Researcher: The target is the phosphocarrier protein HPr from unclassified Lachnospiraceae.

Target sequence: MRQFDFNITSEIGMHARPAAGVAREAERYKSKISITHDDITLNGKSIIGLVALKARFGDDLTITIDGPDEDEAEKGMRKALKENLG

Starting nanobody, numbered sequentially along its chain: EVQLQESGGGLVQAGGSLRLSCAASGRTSSISFMGWFRQAPGKEREFVAEINWSSGRTYYADSVKGRFTISRDNAKNTVYLQMNSLKPEDTAVYYCAALSRYPGWTLYWGQGTQVTVSS

Predicted starting complex, target first:
Amino acid sequence: MRQFDFNITSEIGMHARPAAGVAREAERYKSKISITHDDITLNGKSIIGLVALKARFGDDLTITIDGPDEDEAEKGMRKALKENLG
Amino acid sequence: EVQLQESGGGLVQAGGSLRLSCAASGRTSSISFMGWFRQAPGKEREFVAEINWSSGRTYYADSVKGRFTISRDNAKNTVYLQMNSLKPEDTAVYYCAALSRYPGWTLYWGQGTQVTVSS
């Protein structure tokens, strides 16, 4: 299991376009990927769910990754989060 | 634009079943995902289920896994939510959502349909 935090520095936050980018990356992996905001945990592969998190500029996300490819998934998710939300 | 119309809500006894439908109209060729959310009185809107439109792959909130099934009919541009083993805590307005790739990954919402589960 891998877990890390990410702070949103994009002023538009978790809008539909960034959410699609994050979820598309997450779908590349077999591992279970969960994203937590304000104690609400959602499936990181769910584009609609990510948009519905209502996460905004300055908010913290916690990413939890558990599965056979979790090392690759962590590297990919860190990059995707920075590109879409940083 | 995409327009979404939900149907199938109503009053049902605990342990019962309902099937919700959501028909999409307008510019539907770019729909990539469809799903269901719900909002109980005094609570935030929460994710229930979603389906990848092309692949049929599904995702569920933990609270509904094993009881609810999302499915689609691509020819009718319609998504369904089969709700079994309903509980009073499932009482909410259920909203259909569609995520369209054009223009620019836009999220569309339906007007909602009331589901009430009596004990």
């Amino acid at each position: 299991m891998r877990q890390f935090d990410f702070n949103i520095t994009s002023e538009i936050g978790m809008h539909a376009r960034p959410a699609a980018g994050v979820a598309r990356e997450a779908e590349r992996y077999k591992s279970k990927i969960s994203i937590t905001h304000d104690d609400i945990t959602l499936n990181g592969k769910s584009i609609i769910g990510l948009v519905a998190l209502k996460a905004r500029f300055g908010d913290d996300l916690t990413i939890t990754i558990d599965g056979p490819d979790e090392d690759e998934a962590e590297k990919g998710m860190r990059k995707a989060l920075k590109e879409n939300l940083g | 634009e995409v327009q979404l119309q939900e149907s199938g809500g109503g009053l049902v006894q605990a342990g019962g079943s309902l099937r919700l439908s959501c028909a999409a109209s307008g510019r539907t060729s770019s729909i990539s995902f469809m799903g269901w959310f719900r909002q109980a009185p005094g609570k935030e809107r929460e994710f229930v289920a979603e389906i990848n439109w092309s692949s049929g792959r599904t995702y569920y909130a933990d609270s509904v896994k094993g009881r609810f099934t999302i499915s689609r009919d691509n020819a009718k541009n319609t998504v369904y939510l089969q709700m079994n083993s309903l509980k009073p805590e499932d009482t909410a307005v259920y909203y259909c959502a569609a995520l369209s790739r054009y223009p620019g990954w836009t999220l569309y919402w339906g007007q909602g349909t009331q589901v009430t589960v009596s004990s």

Modeller: All structures and effects on binding here are computed, not measured.

Researcher: Is G35Y+L99W worth making in the binder? Gly35 in CDR1 grazes target Ile48, and Leu99 in CDR3 rests against target Ile47.

Modeller: Probably not; binding is predicted to fall sharply. No reliable pose emerges. The large rings may crowd the interface, though neither can be blamed alone.

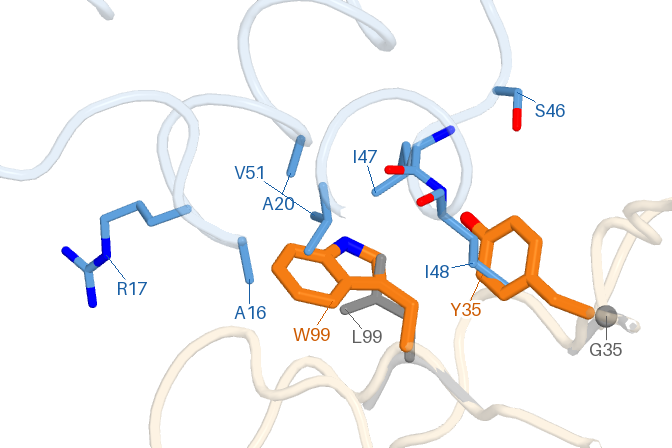
G35Y+L99W near target Ile47 and Ile48, with old side chains gray, new ones orange and target residues blue. The close-ups each come from a single predicted structure, whose polar contacts are dashed; only those that persist from model to model count as bonds in the text.

Researcher: Binder Ser32 in CDR1 has no consistent target contact. Is S32Y a good or bad idea?

Modeller: Bad in this design, as predicted binding drops. The binder's placement is uncertain, so contacts cannot explain why.

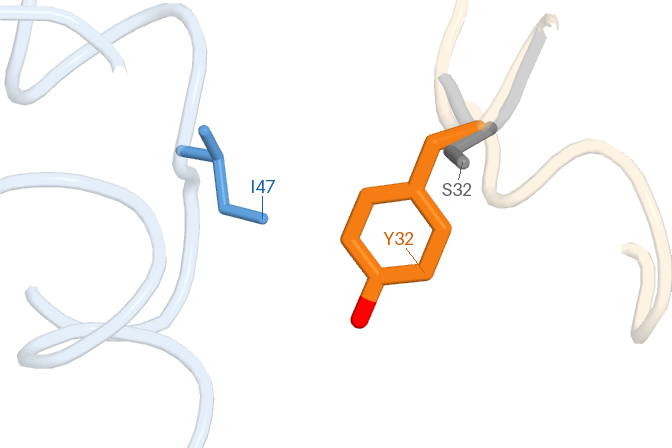
S32Y beside target Ile47.

Researcher: In CDR2, Glu50 hydrogen-bonds to target Ser46 and the backbone of Ile47 and Ile48, while binder Asn52 has no regular partner. Does E50D+N52K weaken or strengthen binding?

Modeller: It is predicted to weaken it, and no pose is convincing. The shorter aspartate might not reach those partners, or the lysine might interfere. The starting design remains the running best.

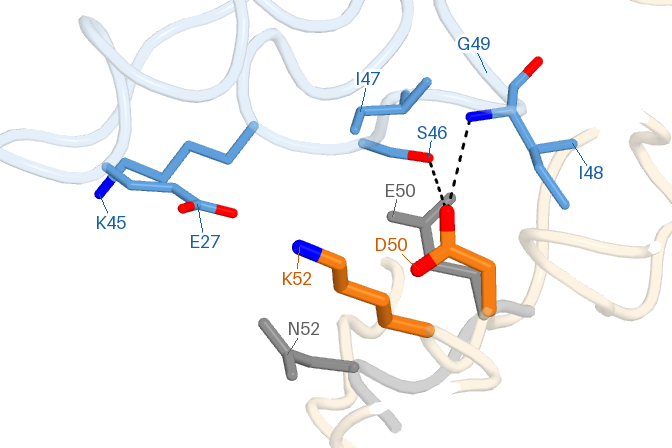
E50D+N52K near target Ser46, Ile47 and Ile48.

Researcher: Leu107 in CDR3 lies against target Ile48 and Val51. Can I order L107V without worrying about losing binding?

Modeller: Yes, binding is expected to improve. Valine keeps both partners and adds target Ala52, although binder Tyr59 loses its hydrogen bond to target Glu27. A shorter side chain may fit this hydrophobic helix more snugly. L107V is carried forward.

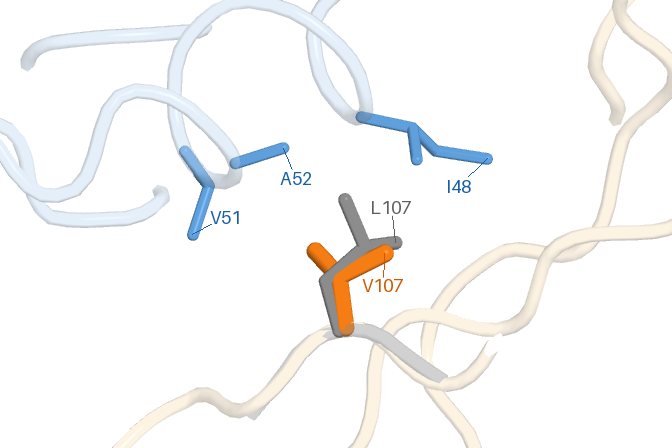
L107V with target Ile48, Val51 and Ala52.

Researcher: Tyr59 in CDR2 still touches target Glu27, and binder Leu99 now meets target Val51. Summarise the binding consequence of Y59I+L99Y.

Modeller: Greatly reduced predicted binding, with no dependable pose. This again suggests that position 99 lacks room for a ring, though losing Tyr59 could contribute.

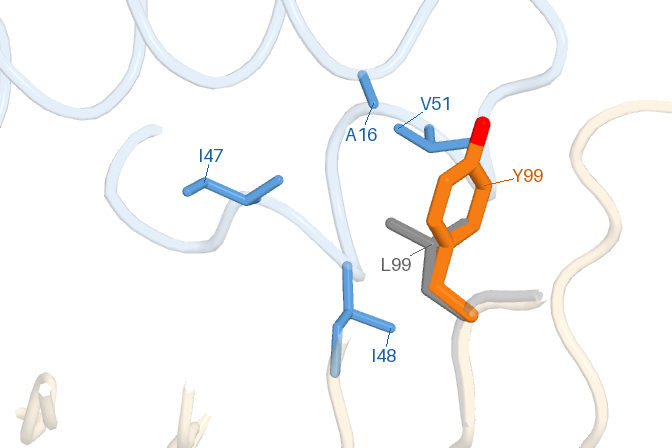
L99Y near target Ile47, Ile48 and Val51.

Researcher: Phe33 in CDR1 sits against target Ile47 and Ile48, and binder Leu99 against target Val51. Is F33E+L99A worth it?

Modeller: Probably, yes. A gain in binding is predicted. The binder shifts, and its Glu33 hydrogen-bonds to target Ser46 and the backbone of Ile47 and Ile48. Binder Ala99 nestles against those isoleucines, and binder Arg57 gains a salt bridge to target Glu27.

The isoleucines begin a helix, where exposed backbone NH groups would suit a carboxylate, and alanine may make room for the shift. Their contributions are not separated, and both join the running best.

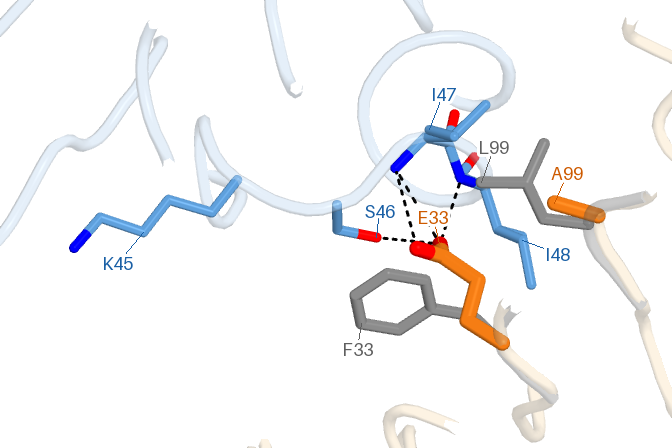
F33E+L99A with target Ser46, Ile47 and Ile48.

Researcher: Binder Ser32 now brushes target Ile47, while binder Glu33 holds the start of that helix. S32Y+E33Y: good idea or bad?

Modeller: Bad; modelled binding drops steeply. In a shifted pose, Tyr32 meets target Ala16, and Tyr33 touches the target isoleucines without hydrogen bonding. Binder Arg57 also loses its salt bridge. Losing these polar anchors is a likely cause.

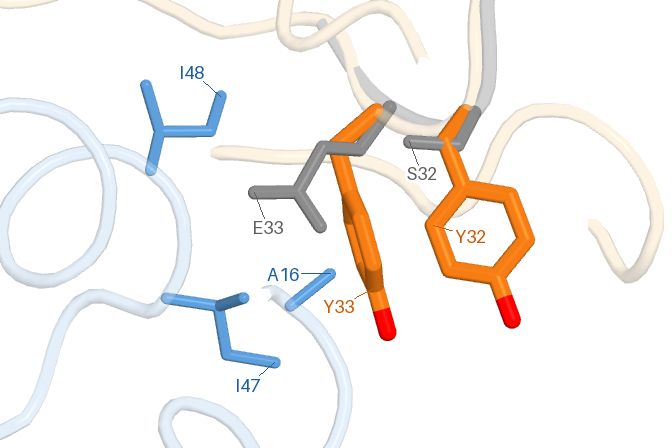
S32Y+E33Y with target Ala16, Ile47 and Ile48.

Researcher: Binder Ser32 brushes target Ile47, and binder Tyr59 now rests on target Asn43. Does S32Y+Y59D weaken or strengthen binding?

Modeller: It strengthens predicted binding greatly, and this mutant becomes the running best. Tyr32 lies against target Arg24 and Ile47, Asp59 hydrogen-bonds to target Asn43, and binder Arg57 gains a hydrogen bond to the backbone of target Lys45. Since S32Y alone hurts the starting design, the ring probably helps only when the surrounding residues position it suitably.

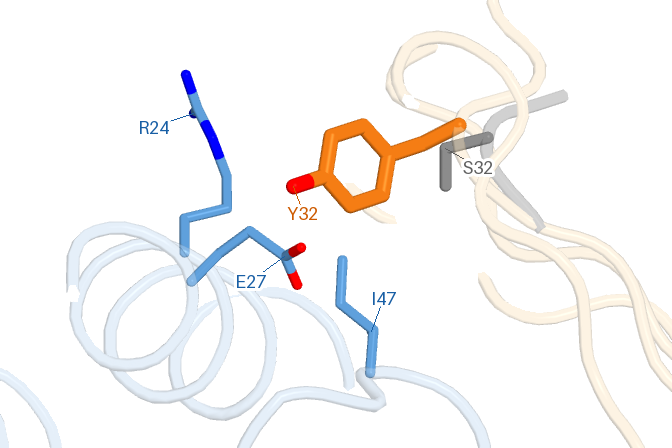
S32Y with target Arg24, Glu27 and Ile47.

Researcher: In CDR2, Arg57 engages target Glu27 and Lys45, and Asp59 bonds to target Asn43. Can I order R57K+D59S without losing binding?

Modeller: No, binding is expected to drop. Lys57 only skims target Glu27, Ser59 hardly reaches target Asn43, and binder Tyr32 leaves target Arg24. Lysine keeps the charge, but may be unable to bridge partners as arginine's broad tip does.

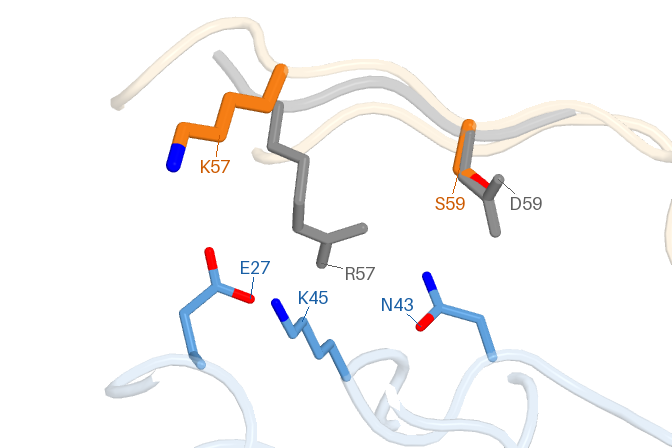
R57K+D59S with target Glu27, Asn43 and Lys45.

Researcher: Binder Tyr32 leans on target Arg24 and Ile47, and Thr106 in CDR3 grazes target Ala16. Summarise the effect of Y32Q+T106V.

Modeller: Reduced binding is predicted. Gln32 finds no lasting contact, Val106 stays marginal, and binder Trp105 loses target Arg24. The missing ring seems the likelier cause.

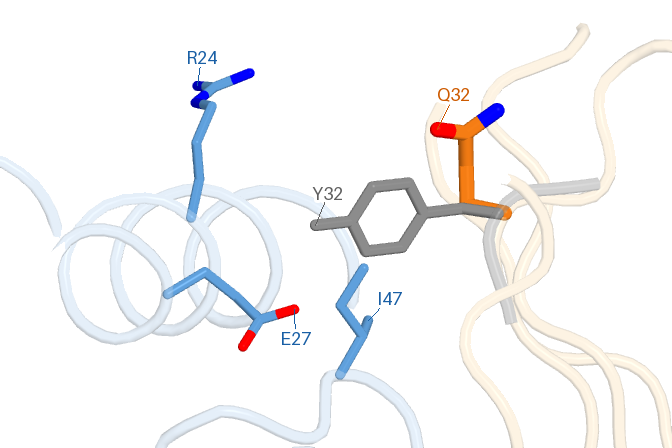
Y32Q near target Arg24 and Ile47.

Researcher: In CDR3, Ala98 just reaches target Ile48, and Ser100 has no stable partner. Is A98I+S100A worthwhile?

Modeller: Not for binding; little change is expected. Ile98 still only grazes target Ile48 and Ala100 stays unengaged, so both positions appear peripheral. Neither substitution is kept.

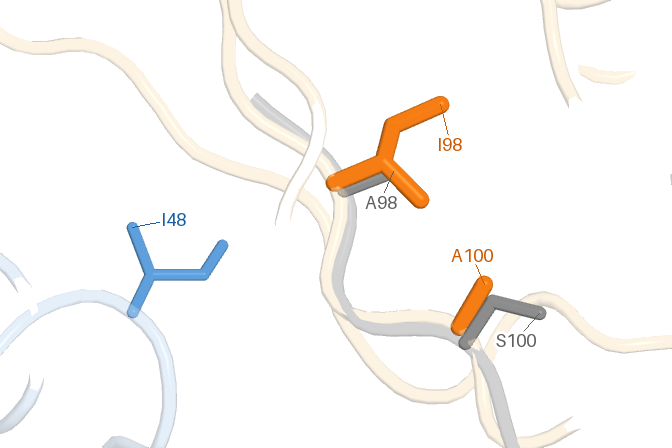
A98I+S100A near target Ile48.

Researcher: Ser55 in CDR2 skims target Glu27, the salt-bridge partner of binder Arg57. Is S55H+R57D a good or bad idea?

Modeller: Bad; computed binding falls a long way. His55 remains at the fringe, Asp57 disengages, and binder Tyr32 loses target Arg24. Reversing the charge probably turns attraction to target Glu27 into repulsion.

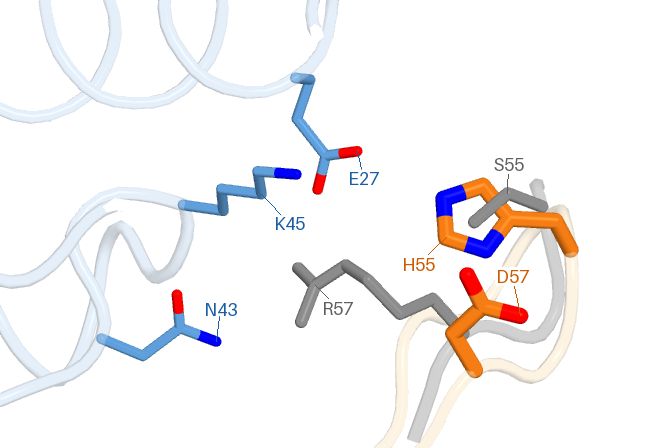
S55H+R57D near target Glu27, Asn43 and Lys45.

Researcher: Binder Glu33 touches target Ser46 and bonds to the backbone of Ile47 and Ile48. Does E33Y alone weaken or strengthen binding?

Modeller: It weakens predicted binding severely, leaving no trustworthy pose. This isolates the importance of Glu33, presumably because a bulky neutral ring cannot cap the helix as a carboxylate does.

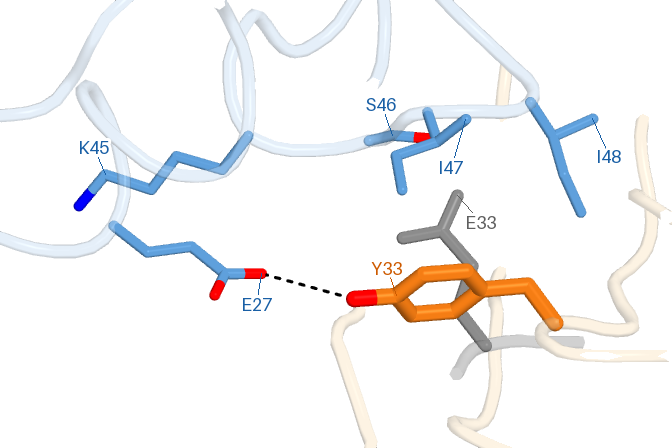
E33Y near target Ser46, Ile47 and Ile48.

Researcher: Binder Glu33 caps that helix, and binder Gly35 lightly touches target Ile48. Can I order E33H+G35P without risking binding?

Modeller: No, a large loss is predicted. Yet His33 keeps the backbone hydrogen bonds and Pro35 rests on target Ile48, so the local contacts do not explain it. Elsewhere, binder Phe47 loses target Leu42, and binder Ala97 loses target Ile48. The lost charge or strain from proline could be responsible.

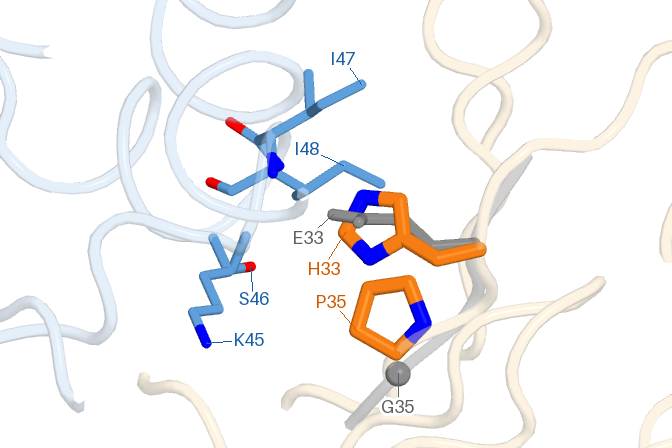
E33H+G35P with target Ser46, Ile47 and Ile48.

Researcher: Arg101 in CDR3 sits near target Arg24, another positive charge. Summarise the consequence of R101H.

Modeller: Essentially unaltered predicted binding. His101 removes the pairing of like charges but finds no partner, suggesting that any repulsion costs little. The running best keeps Arg101.

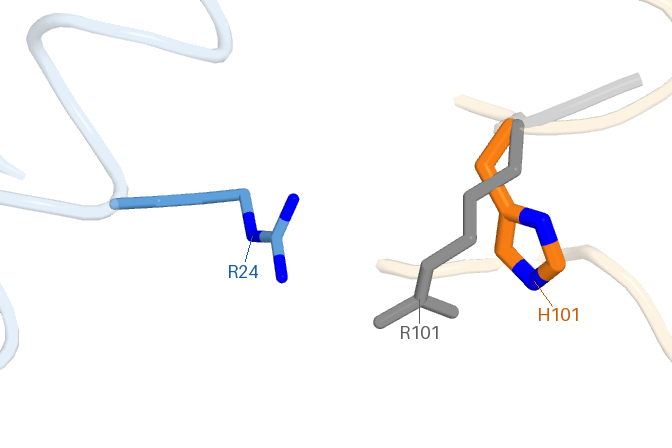
R101H near target Arg24.

Researcher: Binder Tyr32 contacts target Arg24 and Ile47, and binder Ser55 brushes target Glu27. Is Y32G+S55G worth trying?

Modeller: Probably not; binding is predicted to fall heavily. Neither glycine engages the target, and binder Trp105 loses target Arg17. Removing the ring likely sacrifices packing, and glycines may also loosen the loops.

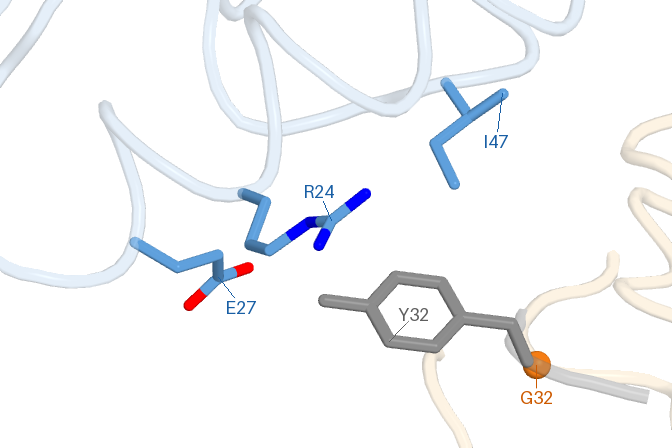
Y32G near target Arg24, Glu27 and Ile47.

Researcher: With binder Tyr32 on target Arg24 and Ile47, and binder Asp59 bonded to target Asn43, is Y32Q+D59S a good or bad idea?

Modeller: Bad; predicted affinity is far lower. Gln32 loses contact, and Ser59 keeps a hydrogen bond to target Asn43 but not the packing. Binder Trp105 also leaves target Arg24. Weakening CDR1 and CDR2 together may compound the cost.

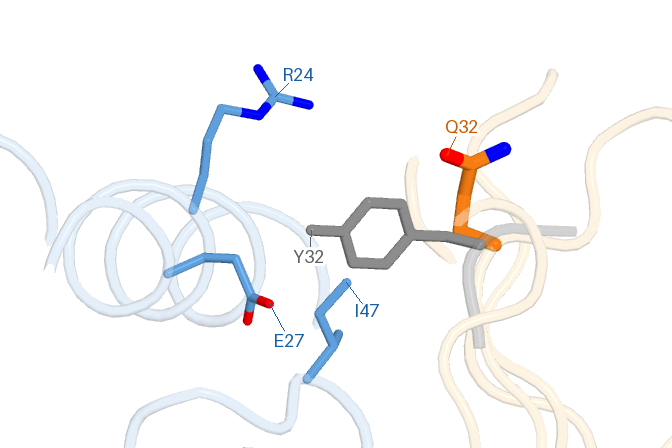
Y32Q beside target Arg24, Glu27 and Ile47.

Researcher: Binder Glu33 bonds to the backbone of target Ile47 and Ile48, and binder Val107 meets target Ile48 and Val51. Does E33Y+V107L weaken or strengthen binding?

Modeller: It is predicted to weaken it greatly, with no well-defined pose. Losing the helix cap could suffice, and restoring leucine reverses an earlier favorable substitution.

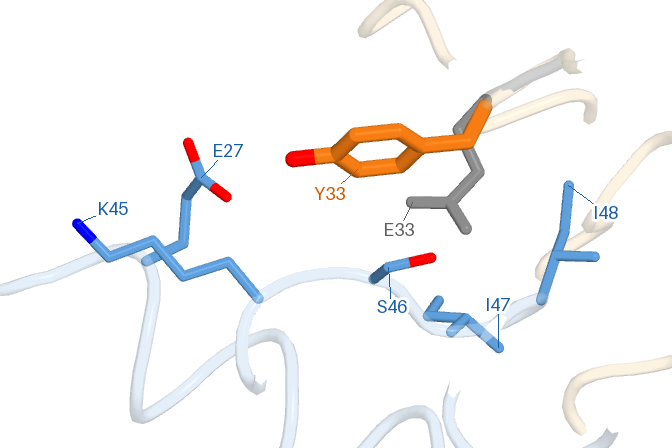
E33Y beside target Ser46, Ile47 and Ile48.

Researcher: Which design is best overall?

Modeller: The one carrying S32Y+F33E+Y59D+L99A+L107V. Its interface is confidently modelled, and its predicted binding is far better than the starting design's.

Final sequence: EVQLQESGGGLVQAGGSLRLSCAASGRTSSIYEMGWFRQAPGKEREFVAEINWSSGRTDYADSVKGRFTISRDNAKNTVYLQMNSLKPEDTAVYYCAAASRYPGWTVYWGQGTQVTVSS

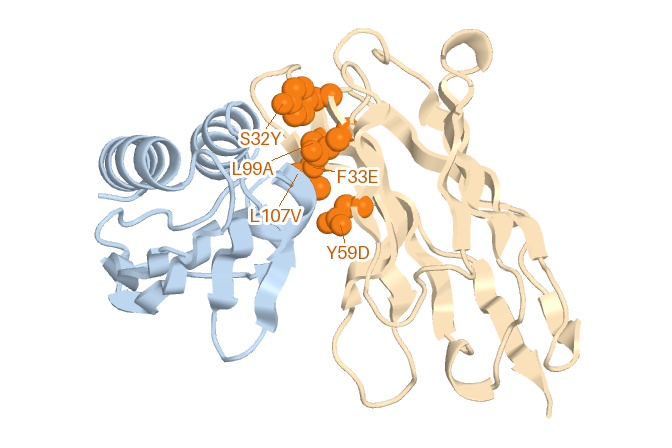
The whole final complex, with the target pale blue, the binder pale orange and side chains that differ from the start as orange spheres.

Researcher: What does this target want from a binder?

Modeller: The predictions favor glutamate at binder position 33, capping the target helix at Ile47 and Ile48, with binder Glu50 bonding to target Ser46. They favor compact hydrophobic side chains against that helix, the binder's Ala99 and Val107, alongside its framework Phe37 and Trp109.

Around this core, binder Tyr32 and Trp105 supply aromatic surface against target Arg24 and Ile47, though the tyrosine's value depends on its neighbors. In CDR2, arginine at 57 suits target Glu27 and the Lys45 backbone, and aspartate at 59 suits target Asn43.

The clearest thing to avoid in the binder is tyrosine at 33. On the less direct evidence of paired substitutions, the predictions also disfavor large rings at 99, tyrosine or proline at 35, shortening Glu50, replacing Arg57, serine at 59, and removing the ring at 32 once it is seated.